# Worked Problems in Binder Design: A Minibinder Against Ava_4800

The target is UPF0102 protein Ava_4800 from Trichormus variabilis, and the binder is a 93-residue minibinder.

Target sequence: MSHLNIANLGEDFVAQWLQSTGWMILNRQFSCRWGEIDIIAQHTRNNQESILAFVEVKTRSPGNWDDGGRGAITLKKQAKIERTARIFLAKYPDKAEYICRFDVAIVSYQIISKQDHELSITQESVTSSSVGEYKFQLQEYIPAAFECLID

Starting design: RRRRLRRLRRILRFLLEELEEDLEEFEDNPRNQRLARFIREEAAERLRGGNLEAIARFVLKALEVIDKITGEPDYDPSDDESDEDFLENLLRG

Here is the predicted structure of the unmutated complex.
Amino acid sequence: MSHLNIANLGEDFVAQWLQSTGWMILNRQFSCRWGEIDIIAQHTRNNQESILAFVEVKTRSPGNWDDGGRGAITLKKQAKIERTARIFLAKYPDKAEYICRFDVAIVSYQIISKQDHELSITQESVTSSSVGEYKFQLQEYIPAAFECLID
Amino acid sequence: RRRRLRRLRRILRFLLEELEEDLEEFEDNPRNQRLARFIREEAAERLRGGNLEAIARFVLKALEVIDKITGEPDYDPSDDESDEDFLENLLRG
């Protein structure tokens, strides 16, 4: 139960961060028979084509992660994400004209103590995100983390 | 516009290949052979109609229903209006 909650909270954090940096969230937890995509977002800048990002969110506990191997997505997972993106484009064909990109967001969290939790609730900040018992931080956002083979 | 159509055609080819693979396995059970035939016939008819979006939607729904029939022993299409509508429309032509 709490394991599923932390993953969902990490995805919420990334979605909010994407919105704060100019992305429009089109879908969350999009699933089909071939896989799932955590976040699908669109960004359009003046005089540029729209970018459609399929974002995988990796939420890391505050454990002893010392090897730096996080961030890599297995070829099997990449294939699942790619197939799921094709299904999204089939369901929303107007989006099939955009530049498609597969991104990875790596977030970490800290478990907030009871005393820290009470302080965090009374302090609001646009640069920090405390949700329940957790404080999330974006460790890395990797645009185009793996090759887009949808074409 | 041109990227959209090219990408949608490629996605449709992917979907049709997946559908044919599923149907080949699906019709190994003789009770599924009539439904498999109707799905193939309808897909072919919609391909001749040329509406890429409509046929992609049909193929996606067919794959979902095939998955439910094969993976859920208690599957009852009447519990899902969209599944029921899909099967009723398919069997009527």
């Amino acid at each position: 139960m709490s394991h599923l909650n932390i993953a969902n909270l990490g995805e919420d954090f990334v979605a909010q961060w994407l919105q704060s940096t100019g992305w429009m969230i089109l879908n969350r937890q999009f699933s089909c028979r071939w896989g799932e995509i955590d976040i699908i977002a669109q960004h359009t800048r003046n005089n540029q084509e729209s970018i459609l990002a399929f974002v995988e969110v990796k939420t890391r506990s505050p454990g002893n992660w010392d090897d730096g191997g996080r961030g890599a997505i297995t070829l099997k997972k990449q294939a699942k994400i790619e197939r799921t993106a094709r299904i999204f484009l089939a369901k929303y064909p107007d989006k099939a004209e955009y530049i498609c990109r597969f991104d990875v967001a790596i977030v970490s969290y800290q478990i907030i103590s009871k005393q820290d939790h009470e302080l965090s609730i009374t302090q609001e900040s646009v640069t920090s995100s405390s949700v329940g018992e957790y404080k999330f931080q974006l460790q890395e956002y990797i645009p185009a983390a793996f090759e887009c083979l949808i074409d | 516009r041109r990227r959209r159509l090219r990408r949608l055609r490629r996605i449709l080819r992917f979907l049709l290949e997946e559908l044919e693979e599923d149907l080949e396995e699906f019709e190994d059970n003789p009770r599924n052979q009539r439904l498999a035939r109707f799905i193939r016939e309808e897909a072919a008819e919609r391909l001749r109609g040329g509406n890429l979006e409509a046929i992609a939607r049909f193929v996606l729904k067919a794959l979902e229903v095939i998955d439910k029939i094969t993976g859920e022993p208690d599957y009852d299409p009447s519990d899902d209006e969209s599944d029921e509508d899909f099967l009723e429309n398919l069997l009527r032509g």

All structures and binding effects described here are computed from models; none has been measured in an experiment.

## F14V

**Problem.** In the starting design, the best design so far, Phe14 sits on helix 1 and packs against the target's Trp34 and Arg83. The mutation F14V trims this aromatic ring to a small branched side chain. What happens to predicted binding?

**Solution.** F14V is predicted to be deleterious, so the starting design stays in place. The model no longer settles on a trustworthy placement, and no new contacts can be read from it. A likely reason is size: in this setting, valine may be too small to fill the space beside Trp34.

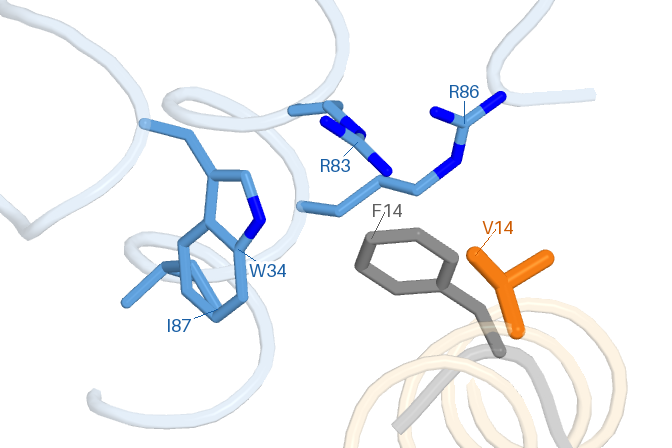
Close-up of F14V with target residues Trp34, Arg83, Arg86 and Ile87; the old side chain is gray, the new one orange and the target's residues blue. Each close-up shows one of several predicted models, with close polar atoms joined by dashes; the text follows the consensus of the predictions, so the two can differ.

## I11E/L15M/L60I/L63I

**Problem.** Four mutations are made together. On helix 1, Ile11 packs on the target's Arg86 and Leu89, while Leu15 only grazes Ile87 and Ala90. On helix 3, Leu60 covers the target's Ile87, Ala90 and Lys91, and Leu63 rests on Arg33. Can this surface accept one acid and three reshaped hydrophobic residues?

**Solution.** The combination is predicted to be strongly deleterious and is not kept. The modelled complex has no reliable arrangement. I11E may contribute by setting a charged group against nonpolar Leu89, but the four effects cannot be separated.

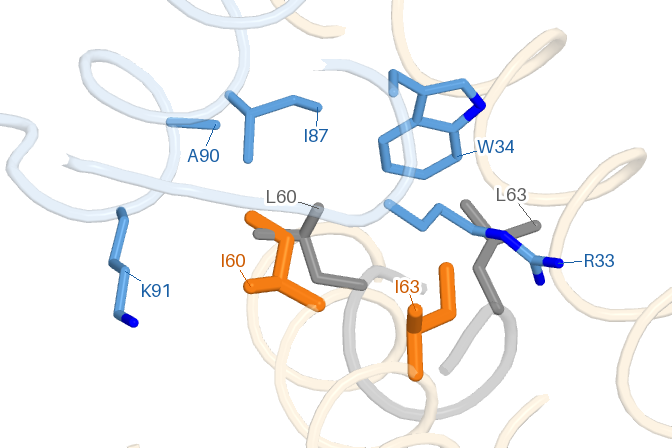
Close-up of L60I and L63I with target residues Arg33, Trp34, Ile87, Ala90 and Lys91.

## R4N/F14E/D22Q/D67Y

**Problem.** The best design so far is still the starting one. Its Arg4 hydrogen-bonds to the backbone of the target's Pro93, forms a salt bridge with Asp94 and packs on Ala96 and Glu97. Phe14 covers Trp34 and Arg83, and Asp22 and Asp67 both form salt bridges with Arg33. What if all four change at once?

**Solution.** This variant is predicted to be strongly deleterious, and the best design is unchanged. Its binding pose cannot be trusted. D22Q and D67Y together remove both negative charges facing Arg33, a plausible part of the loss, though no single mutation can be blamed.

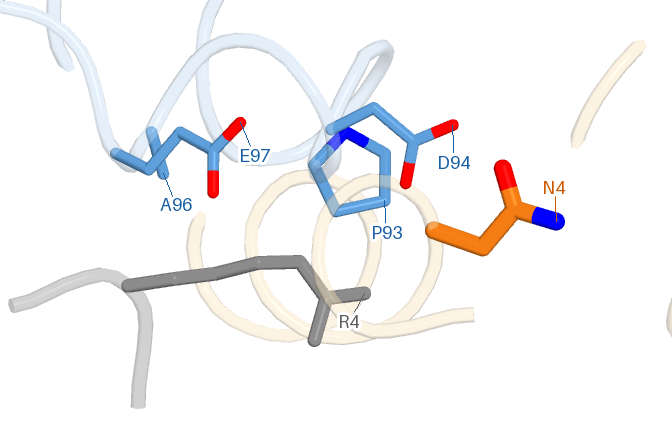
Close-up of R4N with target residues Pro93, Asp94, Ala96 and Glu97, the variant laid onto the earlier design's pose.

## L63E

**Problem.** Leu63, on helix 3, packs on the target's Arg33. L63E replaces it with an acid, the opposite charge to that arginine. Is the exchange worthwhile?

**Solution.** The mutation is predicted to be deleterious, and Leu63 is retained. Glu63 does form the salt bridge with Arg33 that its charge suggests. The likely explanation is that this bridge does not repay the lost hydrophobic side chain, since Asp22 and Asp67 already pair with the same arginine.

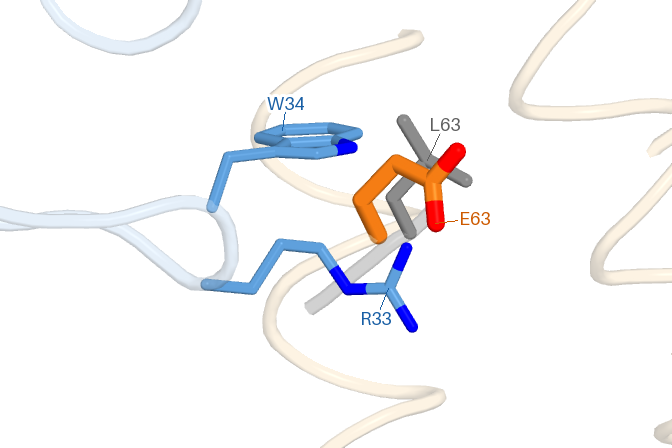
Close-up of L63E with target residues Arg33 and Trp34.

## R7H

**Problem.** Arg7 lies on helix 1 and is richly connected. Its side chain hydrogen-bonds to the target backbone at Ala96 and Tyr98, forms a salt bridge with Asp151, and packs on Ala96, Cys100, Ile150 and Asp151. Can histidine stand in for it?

**Solution.** R7H is predicted to be strongly deleterious, and the starting design remains the reference. The model gives no dependable pose. Histidine is shorter than arginine and mostly uncharged at neutral pH, so it probably cannot replace the pairing with Asp151.

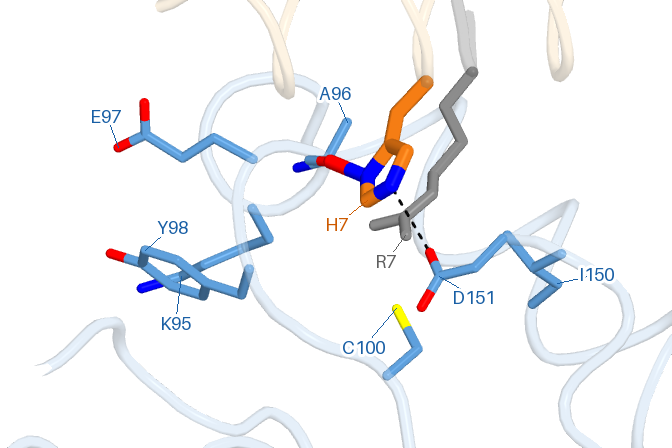
Close-up of R7H with target residues Lys95, Ala96, Glu97, Tyr98, Cys100, Ile150 and Asp151.

## R6Q/R10F/E53Q/L60A

**Problem.** On helix 1, Arg6 just reaches the target's Asp151, whereas Arg10 packs on that residue and hydrogen-bonds to its backbone. On helix 3, Glu53 packs on Pro93 with its charge uncomfortably near that of Asp94, and Leu60 covers Ile87, Ala90 and Lys91. How does changing all four affect the design?

**Solution.** The set is predicted to be strongly deleterious and is dropped. No confident interface emerges. L60A probably leaves a gap over Ile87 and Ala90 because alanine is much smaller than leucine, but its share of the damage is unknown.

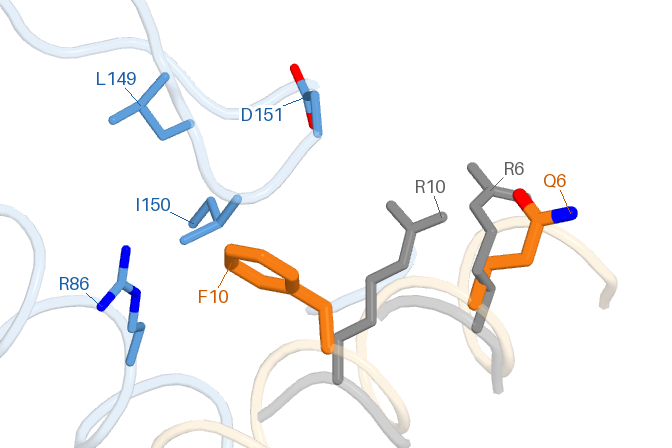
Close-up of R10F and R6Q with target residues Arg86, Leu149, Ile150 and Asp151.

## R1H/R4K/R6M/R7W

**Problem.** Four arginines near the binder's N-terminus are replaced. Arg1, in a loop, comes only marginally close to the target's Glu97, and Arg6 is similarly placed near Asp151. Arg4 engages Pro93, Asp94, Ala96 and Glu97, while Arg7 holds the backbone of Ala96 and Tyr98 and pairs with Asp151. Does the interface survive?

**Solution.** Predicted binding suffers badly: the combination is strongly deleterious, and the best design so far stands. The modelled partners do not adopt a convincing arrangement. R7W is a reasonable suspect, since tryptophan has no charge to offer Asp151, but the other three mutations cannot be cleared.

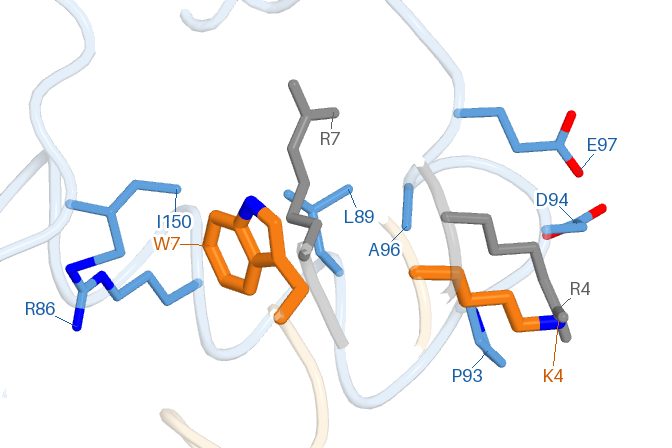
Close-up of R7W and R4K with target residues Arg86, Leu89, Pro93, Asp94, Ala96, Glu97 and Ile150.

## R3K/R6H/R7D/I11E

**Problem.** Arg3 forms a salt bridge with the target's Glu49, hydrogen-bonds to the backbone of Glu97 and packs on that residue. Arg6 is peripheral, near Asp151. Arg7 makes the salt bridge with Asp151 and the backbone hydrogen bonds already described, and Ile11 packs on Arg86 and Leu89. What follows from changing all four?

**Solution.** This variant is predicted to be strongly deleterious, so nothing is carried forward. Again the model offers no pose worth interpreting. R7D would turn an attraction to Asp151 into repulsion between like charges, a likely contributor among several possible ones.

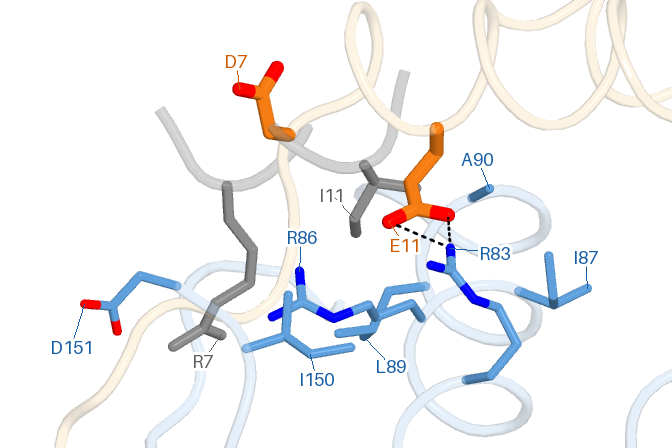
Close-up of R7D and I11E with target residues Arg83, Arg86, Ile87, Leu89, Ala90, Ile150 and Asp151.

## R4M

**Problem.** Here Arg4 changes alone. It hydrogen-bonds to the backbone of the target's Pro93, pairs with Asp94 and packs on Ala96 and Glu97. Methionine is also long and flexible, but carries no charge. How much does the charge matter?

**Solution.** R4M is predicted to be neutral, and the best design so far keeps its arginine. Met4 still packs on Ala96 and Glu97 but loses the polar contacts with Pro93 and Asp94. The binder's Glu53 also no longer sits close to Asp94. The retained packing may be enough to offset the lost salt bridge.

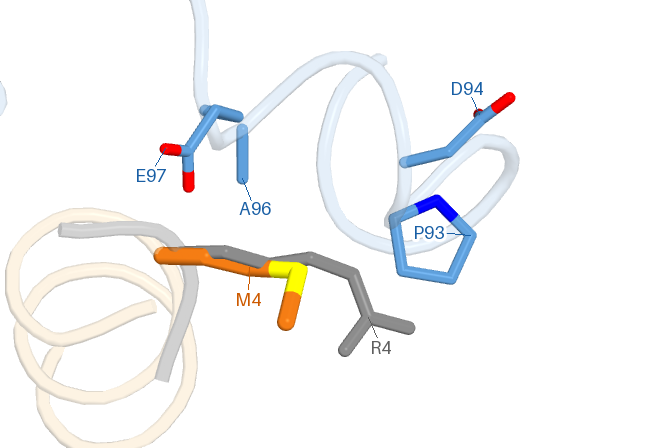
Close-up of R4M with target residues Pro93, Asp94, Ala96 and Glu97.

## I11L

**Problem.** Ile11 packs on the target's Arg86 and Leu89. I11L keeps the same number of carbons but moves the branch point. Is the position sensitive to so small a change?

**Solution.** The mutation is predicted to be deleterious, and Ile11 stays. Leu11 keeps Arg86 but loses Leu89. Nearby, Arg4 gives up its salt bridge with Asp94 and its side-chain hydrogen bond to Pro93, gaining a hydrogen bond from its own backbone to Glu97; Arg7 no longer packs on Ala96, and Arg10 comes near the like-charged Arg86. The different side-chain shape probably fits less well here.

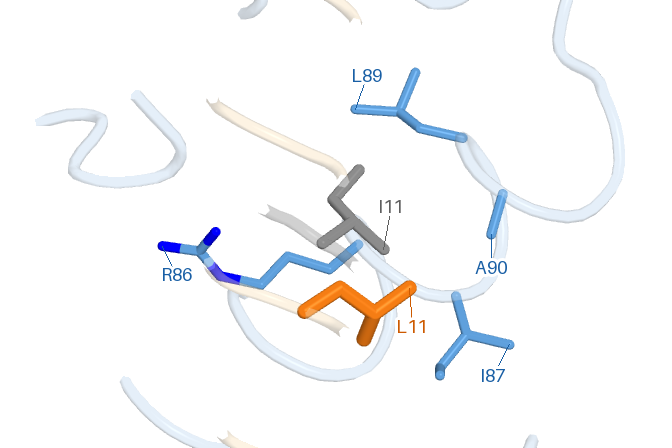
Close-up of I11L with target residues Arg86, Ile87, Leu89 and Ala90.

## L8M

**Problem.** Leu8, on helix 1, packs on the target's Pro93 and Ala96. L8M exchanges a branched hydrophobic side chain for a straighter, more flexible one. Does this alter predicted binding?

**Solution.** L8M is predicted to be beneficial, and the variant becomes the best design so far. Met8 touches the same two residues, Pro93 and Ala96, so the contacts do not explain the gain. Methionine's flexibility may allow a better fit, but that is only a guess.

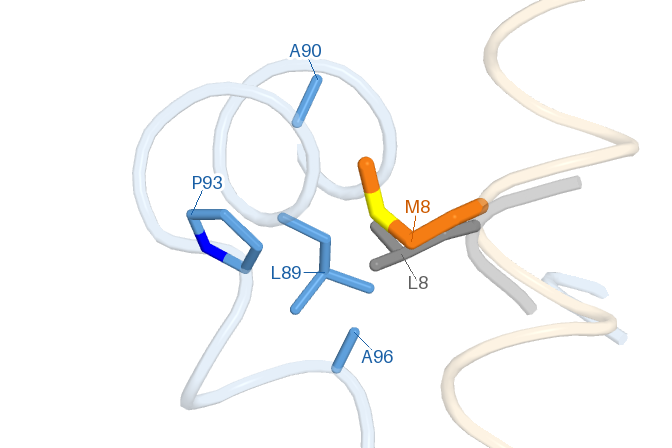
Close-up of L8M with target residues Leu89, Ala90, Pro93 and Ala96.

## R7A

**Problem.** The best design so far now carries Met8. Its Arg7 hydrogen-bonds to the backbone of the target's Ala96 and Tyr98, forms a salt bridge with Asp151 and packs on Ile150 and Asp151. R7A removes almost the whole side chain. What does that cost?

**Solution.** Cutting back to alanine is predicted to be strongly deleterious, and the Met8 design is retained. The complex can no longer be modelled with confidence. Alanine has neither the length nor the charge to make Arg7's polar contacts, which probably accounts for much of the loss.

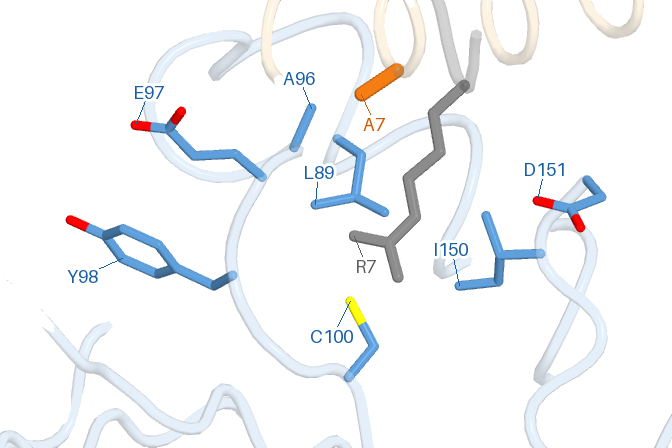
Close-up of R7A with target residues Leu89, Ala96, Glu97, Tyr98, Cys100, Ile150 and Asp151.

## F14L

**Problem.** Phe14 still packs on the target's Trp34 and Arg83. F14L keeps a sizeable hydrophobic side chain but gives up the ring. Is leucine an adequate substitute?

**Solution.** F14L is predicted to be deleterious, leaving the best design unchanged. Leu14 packs on Arg86 instead of Trp34 and Arg83, and Arg4 loses its packing on Ala96. The missing aromatic contact with Trp34 is the likeliest cause.

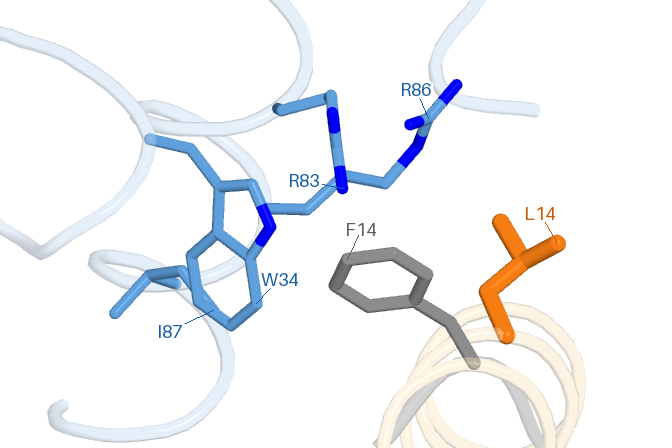
Close-up of F14L with target residues Trp34, Arg83, Arg86 and Ile87.

## R7K/F14V/N51D/L63F

**Problem.** Four mutations are applied to the Met8 design. Arg7 makes its salt bridge with the target's Asp151 and its hydrogen bonds to the backbone of Ala96 and Tyr98. Phe14 packs on Trp34 and Arg83, and Leu63 now packs on Trp34. Asn51, in a loop, has no steady target contact. What is the net effect?

**Solution.** The combination is predicted to be beneficial and becomes the best design so far. Lys7 preserves the salt bridge and both backbone hydrogen bonds. Val14 shifts to Arg86, while Phe63 spreads over Arg33, Trp34 and Ile87; Asp51 remains without steady contact. Ile11, Leu15 and Ala56 gain packing on Ile150, Ile87 and Ala90, respectively, although Arg3, Arg4 and Arg10 each lose a contact. The larger aromatic at 63 may compensate for losing the one at 14, but the gain belongs to the set, not to any one mutation.

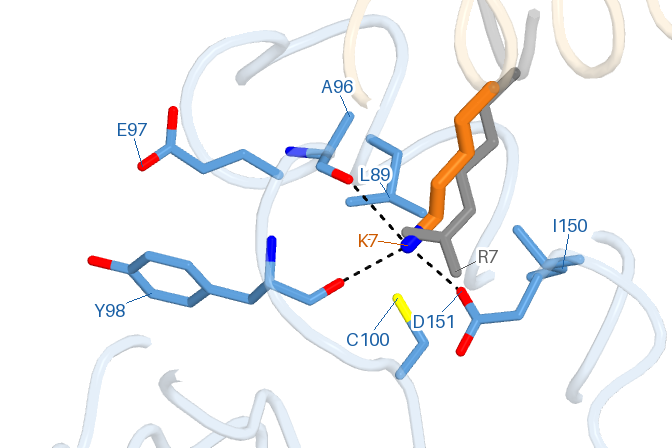
Close-up of R7K with target residues Leu89, Ala96, Glu97, Tyr98, Cys100, Ile150 and Asp151.

## R1S

**Problem.** In the new best design, Arg1 forms a salt bridge with the target's Glu49. R1S substitutes a small, uncharged polar residue in this N-terminal loop. Is the salt bridge worth keeping?

**Solution.** R1S is predicted to be beneficial and is carried forward. Ser1 hydrogen-bonds to Glu97 in place of the salt bridge with Glu49. One possible reason is that a short side chain gives up less freedom on binding than a long arginine, though the contacts alone do not settle it.

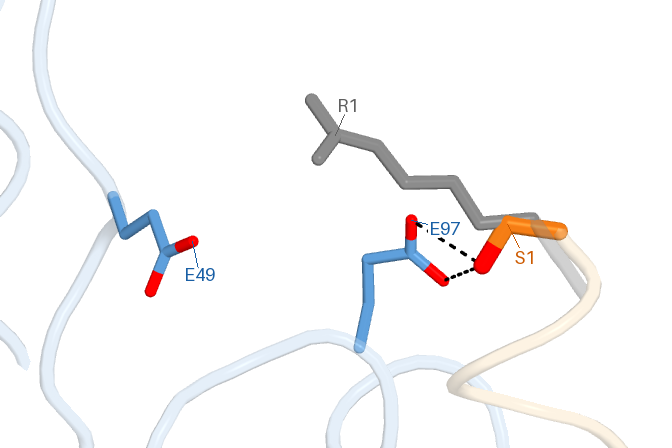
Close-up of R1S with target residues Glu49 and Glu97.

## L15H/E18R/D22E/E53K

**Problem.** Starting from the Ser1 design, four more positions change. Leu15 packs on the target's Ile87. Glu18 packs on Trp34 and forms a salt bridge with Arg83, Asp22 pairs with Arg33, and Glu53 packs on Pro93 near the like-charged Asp94. Does this redistribution of charge suit the target?

**Solution.** The variant is predicted to be strongly deleterious, and the Ser1 design remains the best so far. No interpretable pose results. E18R would place a positive charge near Arg83, where repulsion is likely, but the separate contributions are unresolved.

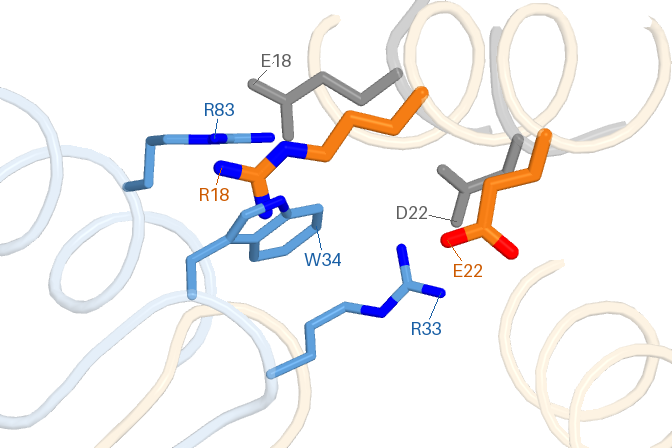
Close-up of E18R and D22E with target residues Arg33, Trp34 and Arg83, the variant laid onto the earlier design's pose.

## V14F

**Problem.** Val14 packs on the target's Arg86 in the best design so far, which also carries Phe63. V14F restores the original aromatic residue at 14 in this altered setting. Does the ring still belong there?

**Solution.** V14F is predicted to be deleterious, so Val14 stays. Phe14 packs on both Arg83 and Arg86, and Ile11 gains Ala90. In return, Lys7 and Ile11 lose Ile150, and Leu15 loses Ile87. With Phe63 present, a second large ring may crowd this part of the interface.

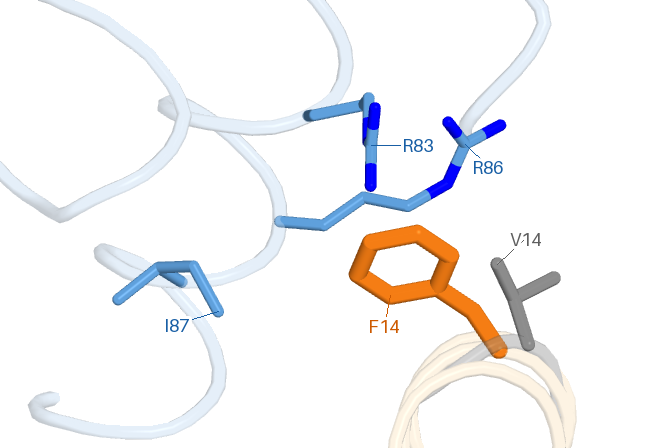
Close-up of V14F with target residues Arg83, Arg86 and Ile87.

## D67S

**Problem.** Asp67, on helix 3, packs on the target's Arg33 and forms a salt bridge with it. D67S keeps a small polar side chain but removes the charge. How much depends on that bridge?

**Solution.** D67S is predicted to be neutral, and the best design keeps Asp67. Ser67 still packs on Arg33 without the salt bridge, while Glu18 loses its packing on Trp34 and Phe63 its packing on Arg33. Asp22 still pairs with Arg33, which may cushion the loss.

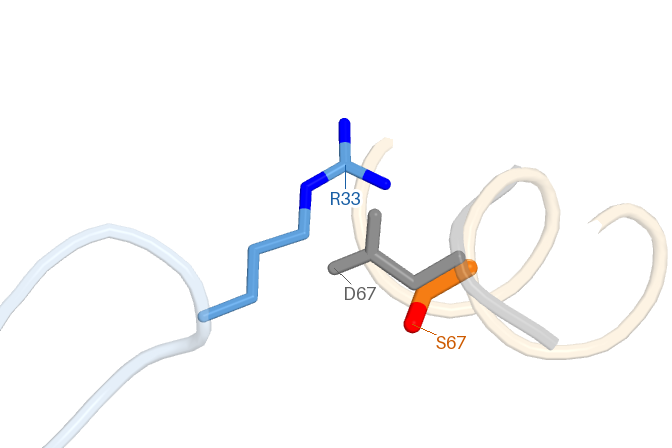
Close-up of D67S with target residue Arg33.

## The Resulting Design

The overall best is the Ser1 design, which combines L8M, R7K/F14V/N51D/L63F and R1S. It is predicted to be far better than the starting design, with a confidently modelled interface.

Final design: SRRRLRKMRRILRVLLEELEEDLEEFEDNPRNQRLARFIREEAAERLRGGDLEAIARFVLKAFEVIDKITGEPDYDPSDDESDEDFLENLLRG

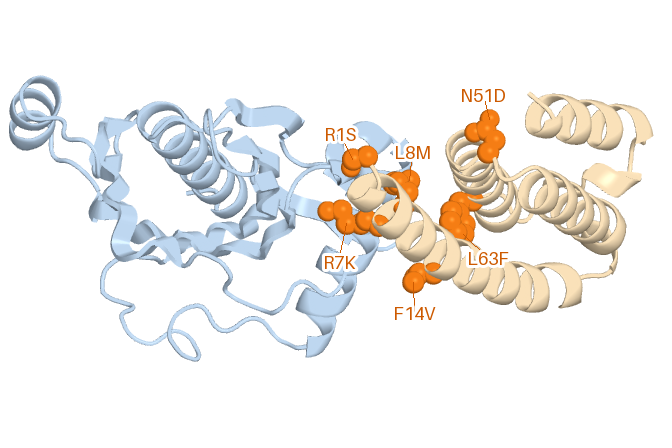
The whole final complex, with the target pale blue, the binder pale orange and the side chains that differ from the start shown as orange spheres.

## What This Target Wants from a Binder

The predictions favor a long, positively charged side chain at position 7, facing the target's Asp151 and the backbone of Ala96 and Tyr98. Lysine works within a beneficial set, while histidine and alanine each fail alone. Tryptophan and aspartate appear only in failed combinations.

Beside it, helix 1 needs well-shaped hydrophobic residues. Isoleucine is preferred to leucine at 11, against Arg86 and Leu89, and methionine to leucine at 8, against Pro93 and Ala96. At 4, packing seems to matter more than charge, since methionine matches arginine.

Positions 14 and 63 are best considered together. Phenylalanine is favored at 14 when 63 is leucine, and valine when 63 is phenylalanine. This suggests one large ring near Trp34 rather than two, although L63F was never tested alone. Glutamate at 63 is unfavorable despite its salt bridge with Arg33. Leucine at 60 covers Ile87, Ala90 and Lys91; its replacements failed only in company, so its importance is probable rather than shown.

Around the edge, acids suit the target's arginines: Asp22 faces Arg33 and Glu18 faces Arg83, though neither was tested alone. Asp67 appears dispensable while Asp22 remains. At position 1, serine is favored over arginine, so an added salt bridge is not automatically a gain. Glu53, close to Asp94, looks imperfect, but its replacements were tried only within failed sets.

Overall, the predictions favor keeping the charge at 7, fitting the hydrophobic residues closely, and avoiding acids at 11 and 63, with the caution that I11E was tested only alongside other mutations.